A surface that mixes oily side chains with charged ones sets a binder two chemical tasks: covering nonpolar atoms, and leaving each charge with either water or a partner. This site, on a peptidylprolyl isomerase from Dickeya, posed both, with methionine, phenylalanine and proline lying near aspartate and arginine.

Target sequence: MANTAAALHILVDTEQQATDILAQLEKGADFQQLAKKHSTCPSKRNGGDLGEFRKGDMVPDFDKAVFSCELLKPFGPVKTQFGYHIIKVLYRN

Starting antibody Fv: VH: QVQLVQSGAEVKKPGASVKVSCKAFGYTLDTYFIHWVRQAPGQGLEWVGWINPFRGETKYAQKFQGRVTMTRDTSISTAYMELSRLRSDDTAVYYCARVRGPLSLSILAVWGQGTMVTVSS VL: DIQMTQSPSSVSASVGDRVTIACRASQDIGYELNWYQQRPGKAPQLLIYAADQLESGVPSRFSGSGSGTDFTLTINSLQPEDFATYYCQQGYSEPVTFGGGTKLEIK

The two are predicted to dock like this:
Amino acid sequence: MANTAAALHILVDTEQQATDILAQLEKGADFQQLAKKHSTCPSKRNGGDLGEFRKGDMVPDFDKAVFSCELLKPFGPVKTQFGYHIIKVLYRN
Amino acid sequence: QVQLVQSGAEVKKPGASVKVSCKAFGYTLDTYFIHWVRQAPGQGLEWVGWINPFRGETKYAQKFQGRVTMTRDTSISTAYMELSRLRSDDTAVYYCARVRGPLSLSILAVWGQGTMVTVSS
Amino acid sequence: DIQMTQSPSSVSASVGDRVTIACRASQDIGYELNWYQQRPGKAPQLLIYAADQLESGVPSRFSGSGSGTDFTLTINSLQPEDFATYYCQQGYSEPVTFGGGTKLEIK
Repeated sequence: MANTAAALHILVDTEQQATDILAQLEKGADFQQLAKKHSTCPSKRNGGDLGEFRKGDMVPDFDKAVFSCELLKPFGPVKTQFGYHIIKVLYRN
Repeated sequence: QVQLVQSGAEVKKPGASVKVSCKAFGYTLDTYFIHWVRQAPGQGLEWVGWINPFRGETKYAQKFQGRVTMTRDTSISTAYMELSRLRSDDTAVYYCARVRGPLSLSILAVWGQGTMVTVSS
Repeated sequence: DIQMTQSPSSVSASVGDRVTIACRASQDIGYELNWYQQRPGKAPQLLIYAADQLESGVPSRFSGSGSGTDFTLTINSLQPEDFATYYCQQGYSEPVTFGGGTKLEIK
């Protein structure tokens, strides 16, 4: 089982905002540009890059998604206490 | 290296206020939630609240609602906790603590050294 | 509020012993339980997060287990530097709450 992952994410306040961004990503919009434009997380400064982290480091529903979703494909919306996430997992180890 | 350095000890009279600072080194302050936790002499740990330094959002334990204010100044990498209308049972060491990761809410990975606040007549 | 009940409140043990500390939550908190070590006069330090994940730099003689309501911290082969007070803490909901602590004394 994977114990570490690296991911990008976009955090927004509403489910509708997340759904609209996912639609743009499906049409080929650049994930990192959308993060810089829309995300409410400080990681927006680096295109949504969260770096590498271990299983259990993040809030449970985010963590669960990161360690189960398809690599390199935008996934979401994922609801957490922070709001709604769109996640792109780059690798798992 | 990541470090939190707190302001020095304070002695206060009942009814006064105290403002404790927590300066962050080795990382960008607004990336991680900051919690405040206190410990009365010989007692356990008691949560006071948290601040999200990026958005300025706060949450306080019910017993401190109306008496505590948590703020930050990202330009000097410093978080603050102000406690007003002090009573003798507010005598404690006050700690700031940073969460483990940017999407960690309550895993308190980095602690300041503590600030003793003594409230006495 | 979620109450955290820690037992025992104190324990005396010898170097080389195995020590087990229990922590019980008043409701299901999943795996959102953390353990801290506090030496006298010092700030707490994170030992274990998410019930069983060792923080970086923590010796492997420390381990955590459990989920739901019942959690355990185990120290295998106790060392003199392990003399401290240990706290569990739930991270599931606000207010964040801690156990009452377990003071580990070396015989």

All structures here were modeled, so every effect on binding is a prediction and not a measurement. Numbering runs sequentially along each chain, and binder residues are marked VH or VL. Each design was compared with the best so far, called the reference.

## Design 1: VH L103E

The modeled interface after L103E was far less stable. VH Leu103, in CDR-H3, had nestled among target His9, Met58, Phe62, Phe82 and His85, with a backbone hydrogen bond to Val59. With glutamate, the binder could not be placed reliably, probably because burying a charge in this largely nonpolar pocket was costly.

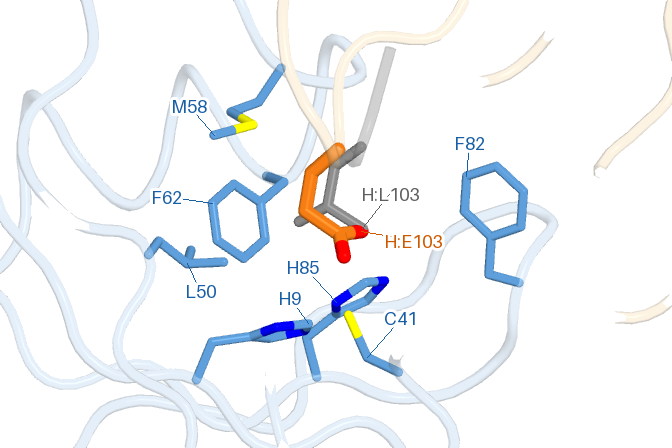
VH L103E, with the old side chain gray, the new one orange and target residues, including Met58, Phe62 and Phe82, blue. Only one of the repeated predictions is pictured each time, with dashes for its possible hydrogen bonds; the text counts only contacts that most of the models share.

## Design 2: VH F33L

For predicted binding, F33L was beneficial, and this design became the reference. At this CDR-H1 position, phenylalanine and leucine both rested against target Phe82. The smaller side chain may have fitted more comfortably, but the contacts did not explain the gain.

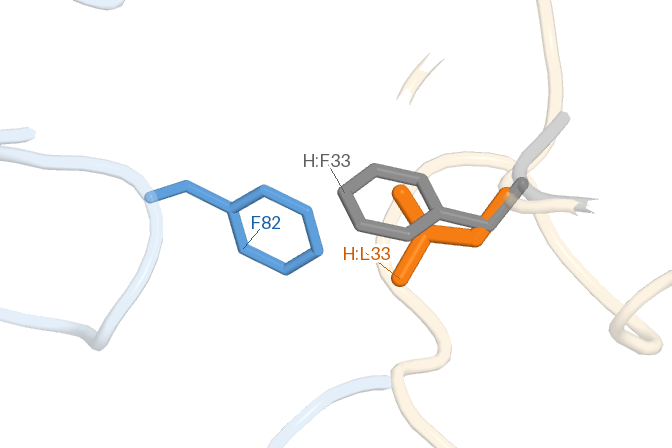
VH F33L beside target Phe82.

## Design 3: VH F54L

With F54L, the binder was expected to bind far less strongly. VH Phe54, in CDR-H2, had covered target Thr40, Cys41 and Pro42, whereas the leucine variant had no dependable binding geometry. Leucine kept the oily character but lacked the broad, flat face that this stretch may need.

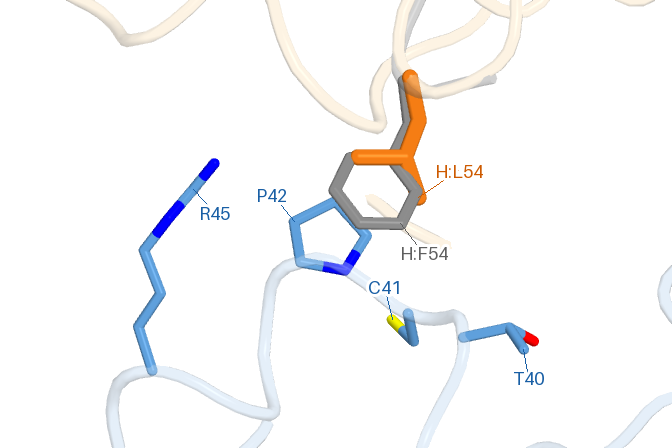
VH F54L, overlaid on the reference pose, near target Thr40, Cys41 and Pro42.

## Design 4: VH L103G

Compared with the reference, L103G was predicted to reduce affinity sharply. Glycine removed the side chain that had reached target Met58, Phe62 and Phe82, and the binding mode became uncertain. An empty pocket and a floppier CDR-H3 could both have contributed.

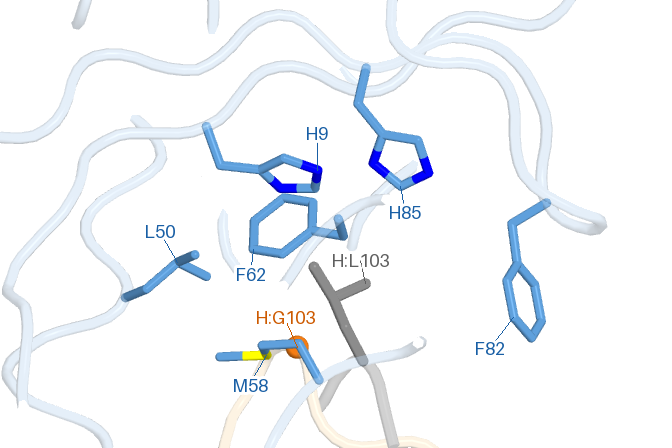
VH L103G among target His9, Met58, Phe62 and Phe82.

## Design 5: VH G101A

In predicted binding, G101A made the binder far superior, and it joined F33L in the reference. VH Gly101 had made no lasting contact, while alanine touched target Asp57 and Met58. The added methyl group probably filled a small gap and may also have stiffened CDR-H3.

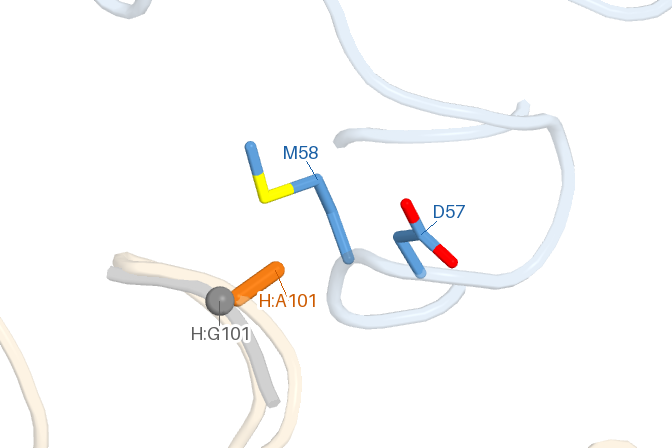
VH G101A beside target Asp57 and Met58.

## Design 6: VH A101V

After A101V, the computed interface was much less stable. Valine still met target Asp57 and Met58, but VH Arg100 lost its packing against target Asp57, as did VL Tyr49 against target Gly56. Two more methyl groups seemed to overfill the space and displace these neighbors.

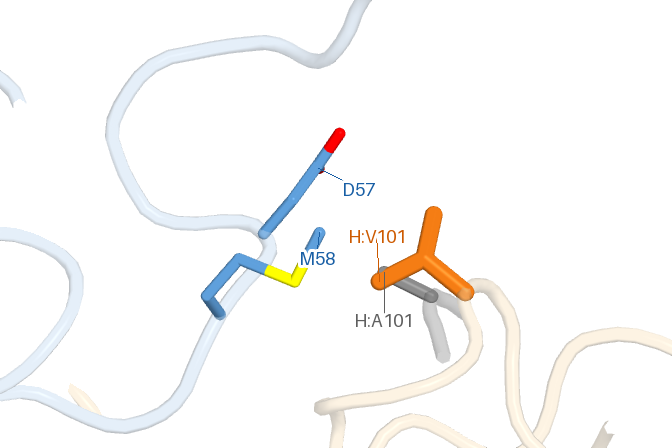
VH A101V beside target Asp57 and Met58.

## Design 7: VH S104W

S104W was highly detrimental to predicted binding. VH Ser104, in CDR-H3, had only grazed target Asp57, Met58 and Phe82, and tryptophan yielded no convincing complex. Light contact need not mean spare room, and the large ring probably had nowhere to go.

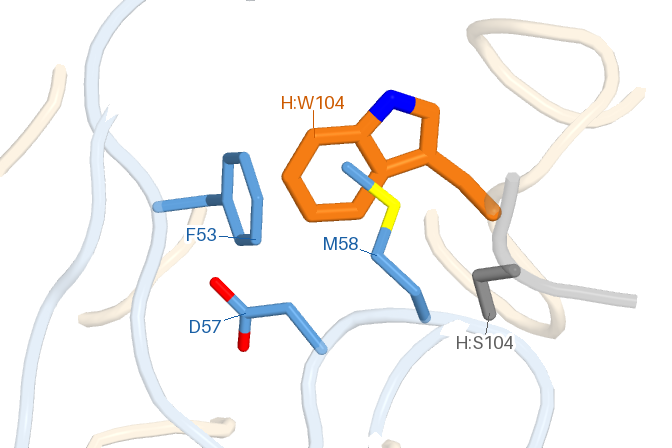
VH S104W near target Phe53, Asp57 and Met58.

## Design 8: VH D30I

Carrying D30I, the binder was expected to hold the target less strongly. VH Asp30, in CDR-H1, had formed a salt bridge with target Arg45, while isoleucine leaned on target Pro42 instead. The new nonpolar contact apparently did not repay the lost charge pair.

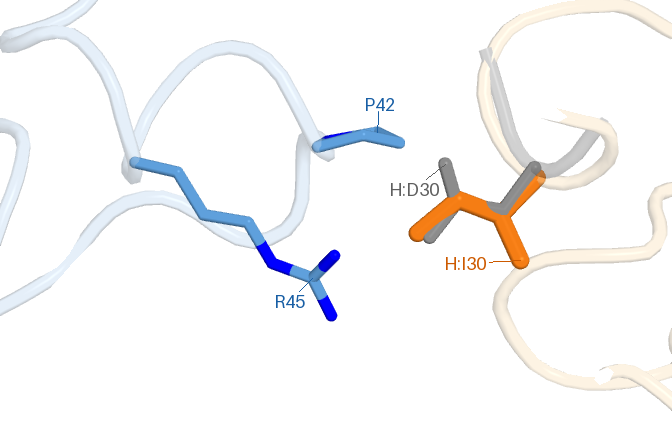
VH D30I with target Pro42 and Arg45.

## Design 9: VH S104I

S104I was predicted to lower affinity greatly. Serine's glancing contacts with target Asp57, Met58 and Phe82 gave way to a complex with no reliable arrangement. Isoleucine and tryptophan differ in shape, so the likely shared problem was added bulk or the loss of serine's hydroxyl.

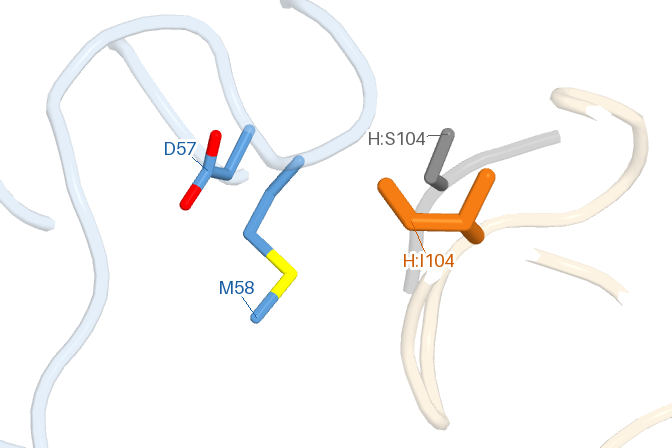
VH S104I near target Asp57 and Met58.

## Design 10: VH F54I

In modeled binding, F54I left the binder far inferior to the reference. Without the ring lying over target Thr40, Cys41 and Pro42, its placement was again uncertain. Two aliphatic replacements had now fared alike, suggesting that aromatic shape mattered beyond hydrophobicity.

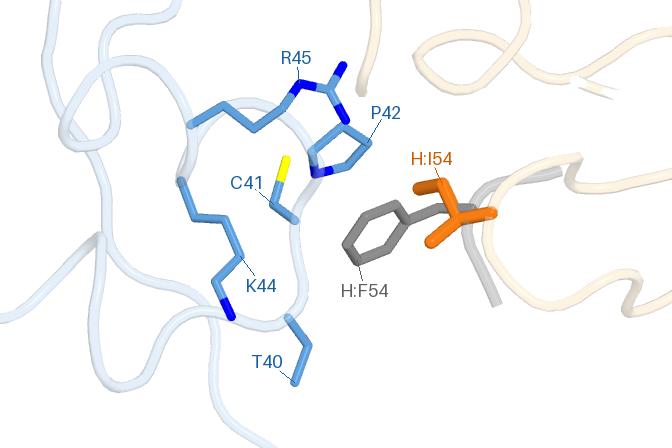
VH F54I near target Thr40, Cys41 and Pro42.

## Design 11: VH R100K

The predicted interface after R100K was more stable, and the change was carried forward with F33L and G101A. VH Arg100, in CDR-H3, had formed a salt bridge with target Asp57 but also sat near the positive target Arg54. Lysine stayed against Asp57 with neither the bridge nor that close approach, and the framework residue VL Tyr49 regained packing against the same aspartate. Reduced repulsion and better packing may have outweighed the lost bridge.

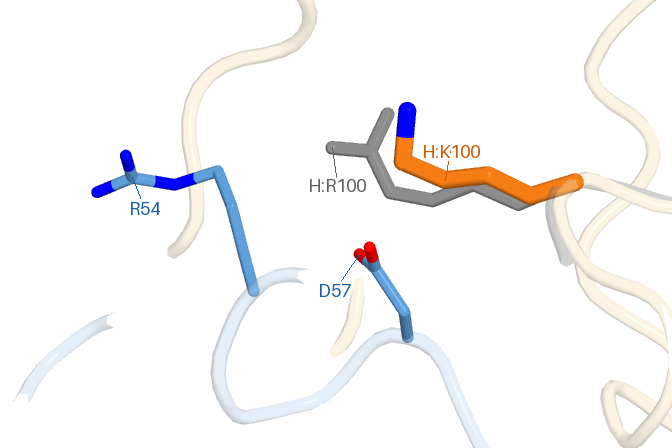
VH R100K with target Arg54 and Asp57.

## Design 12: VH K100P

For computed binding, K100P was severely detrimental. Lysine had lain against target Asp57, which proline scarcely reached. New hydrogen bonds, from VH Ser104 to the target Asp57 backbone and from VL Tyr49 to target Arg54, did not compensate. Proline removed a positive charge and may have bent the loop unfavorably.

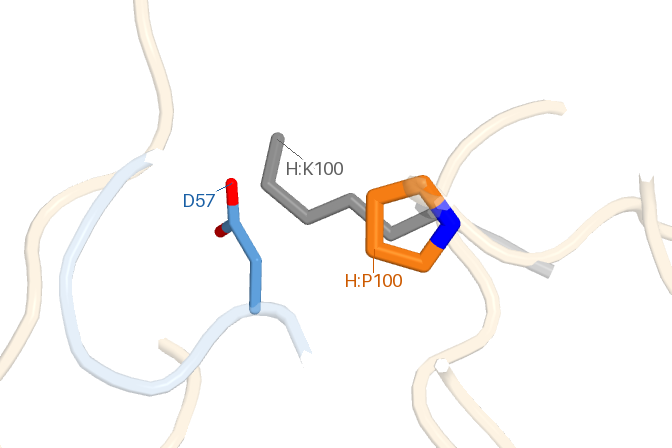
VH K100P beside target Asp57.

## Design 13: VH L105D

With L105D, the binder was expected to bind much more weakly. VH Leu105, in CDR-H3, touched target Gln81 in the reference, and aspartate touched both Gln81 and Val59. Despite the added contact, stripping water from a carboxylate beside a nonpolar valine was probably expensive.

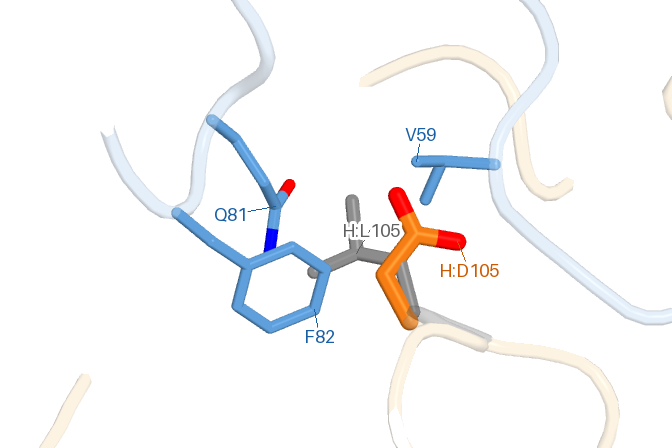
VH L105D near target Val59, Gln81 and Phe82.

## Design 14: VH A101V

Against the reference that now carried VH Lys100, A101V was again predicted to cut affinity steeply. Valine contacted target Asp57 and Met58, as alanine had, and this time no neighboring contacts were lost. Crowding remained plausible, though the contacts did not show it.

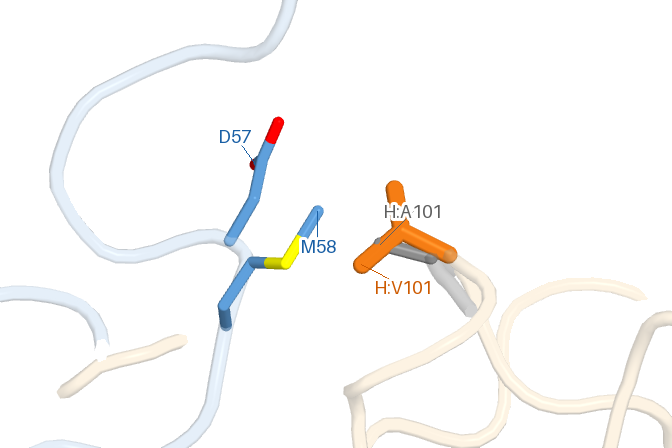
VH A101V with target Asp57 and Met58.

## Design 15: VH L103G

L103G made the binder far inferior to the updated reference in predicted binding. Removing the leucine from the pocket around target Met58 and Phe62 once more left no trustworthy pose. The nearby gains in CDR-H3 apparently could not replace this anchor.

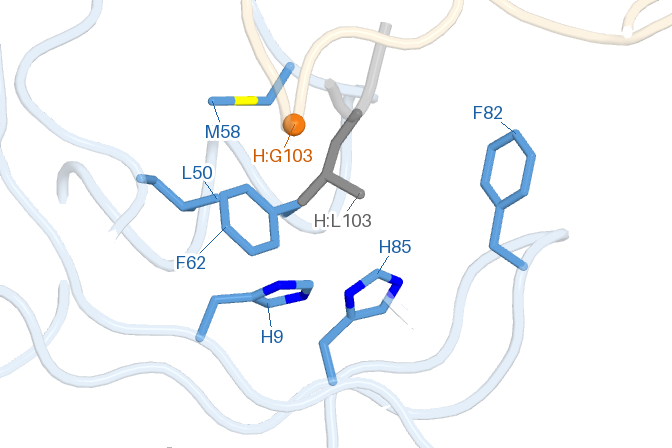
VH L103G among target Met58, Phe62, Phe82 and His85.

## Design 16: VH E57D

The modeled interface after E57D was about as stable as before, and the reference was kept. Neither glutamate nor aspartate at this CDR-H2 position made persistent contact with the target, so shortening the side chain while keeping its charge presumably disturbed little.

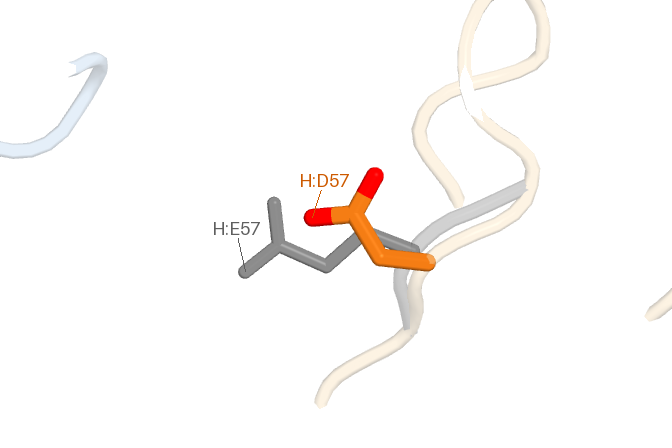
VH E57D, with no target residue near enough to show.

## The best design and what the predictions favored

The best design was VH F33L+G101A+R100K, with a confidently modeled interface and far better predicted binding than the start.

Final sequence: VH: QVQLVQSGAEVKKPGASVKVSCKAFGYTLDTYLIHWVRQAPGQGLEWVGWINPFRGETKYAQKFQGRVTMTRDTSISTAYMELSRLRSDDTAVYYCARVKAPLSLSILAVWGQGTMVTVSS VL: DIQMTQSPSSVSASVGDRVTIACRASQDIGYELNWYQQRPGKAPQLLIYAADQLESGVPSRFSGSGSGTDFTLTINSLQPEDFATYYCQQGYSEPVTFGGGTKLEIK

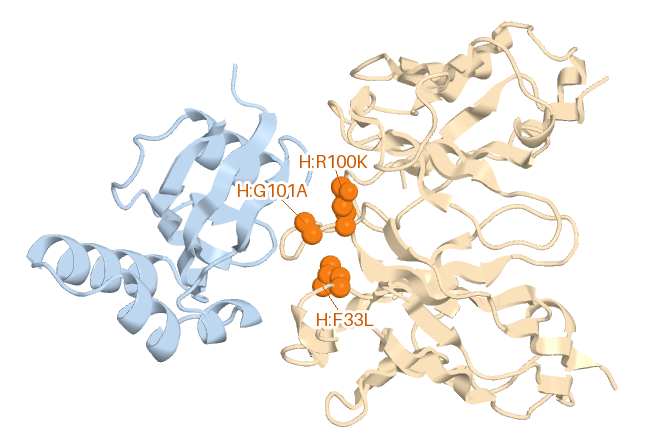
The final complex, with the target pale blue, the binder pale orange and side chains that differ from the start as orange spheres.

The predictions favored two hydrophobic anchors: VH Leu103 in the pocket lined by target His9, Met58, Phe62, Phe82 and His85, and the aromatic VH Phe54 over target Thr40, Cys41 and Pro42. Around the first, fit appeared to be tight. Alanine beat both glycine and valine at VH 101, serine beat larger nonpolar residues at VH 104, and leucine beat aspartate at VH 105. Leucine was also preferred to phenylalanine at VH 33, although it was not among the final contacts.

Charges were favored where they suited their whole neighborhood. VH Asp30 paired with target Arg45, and VH Lys100 lay against target Asp57 without crowding target Arg54. Other contacts were present but never varied: VH Arg55 bridged to target Asp13, VH Pro102 met target Leu50, VL Glu32 met target Pro60, and VL Tyr49 hydrogen-bonded to target Asp57.

By these predictions, a binder for this site should avoid emptying or charging the pocket, trading away the VH 54 ring or the VH 30 salt bridge, and putting proline at VH 100 or aspartate at VH 105. It should fill the pocket with a nonpolar side chain and keep the nearby VH 101 and VH 104 side chains small.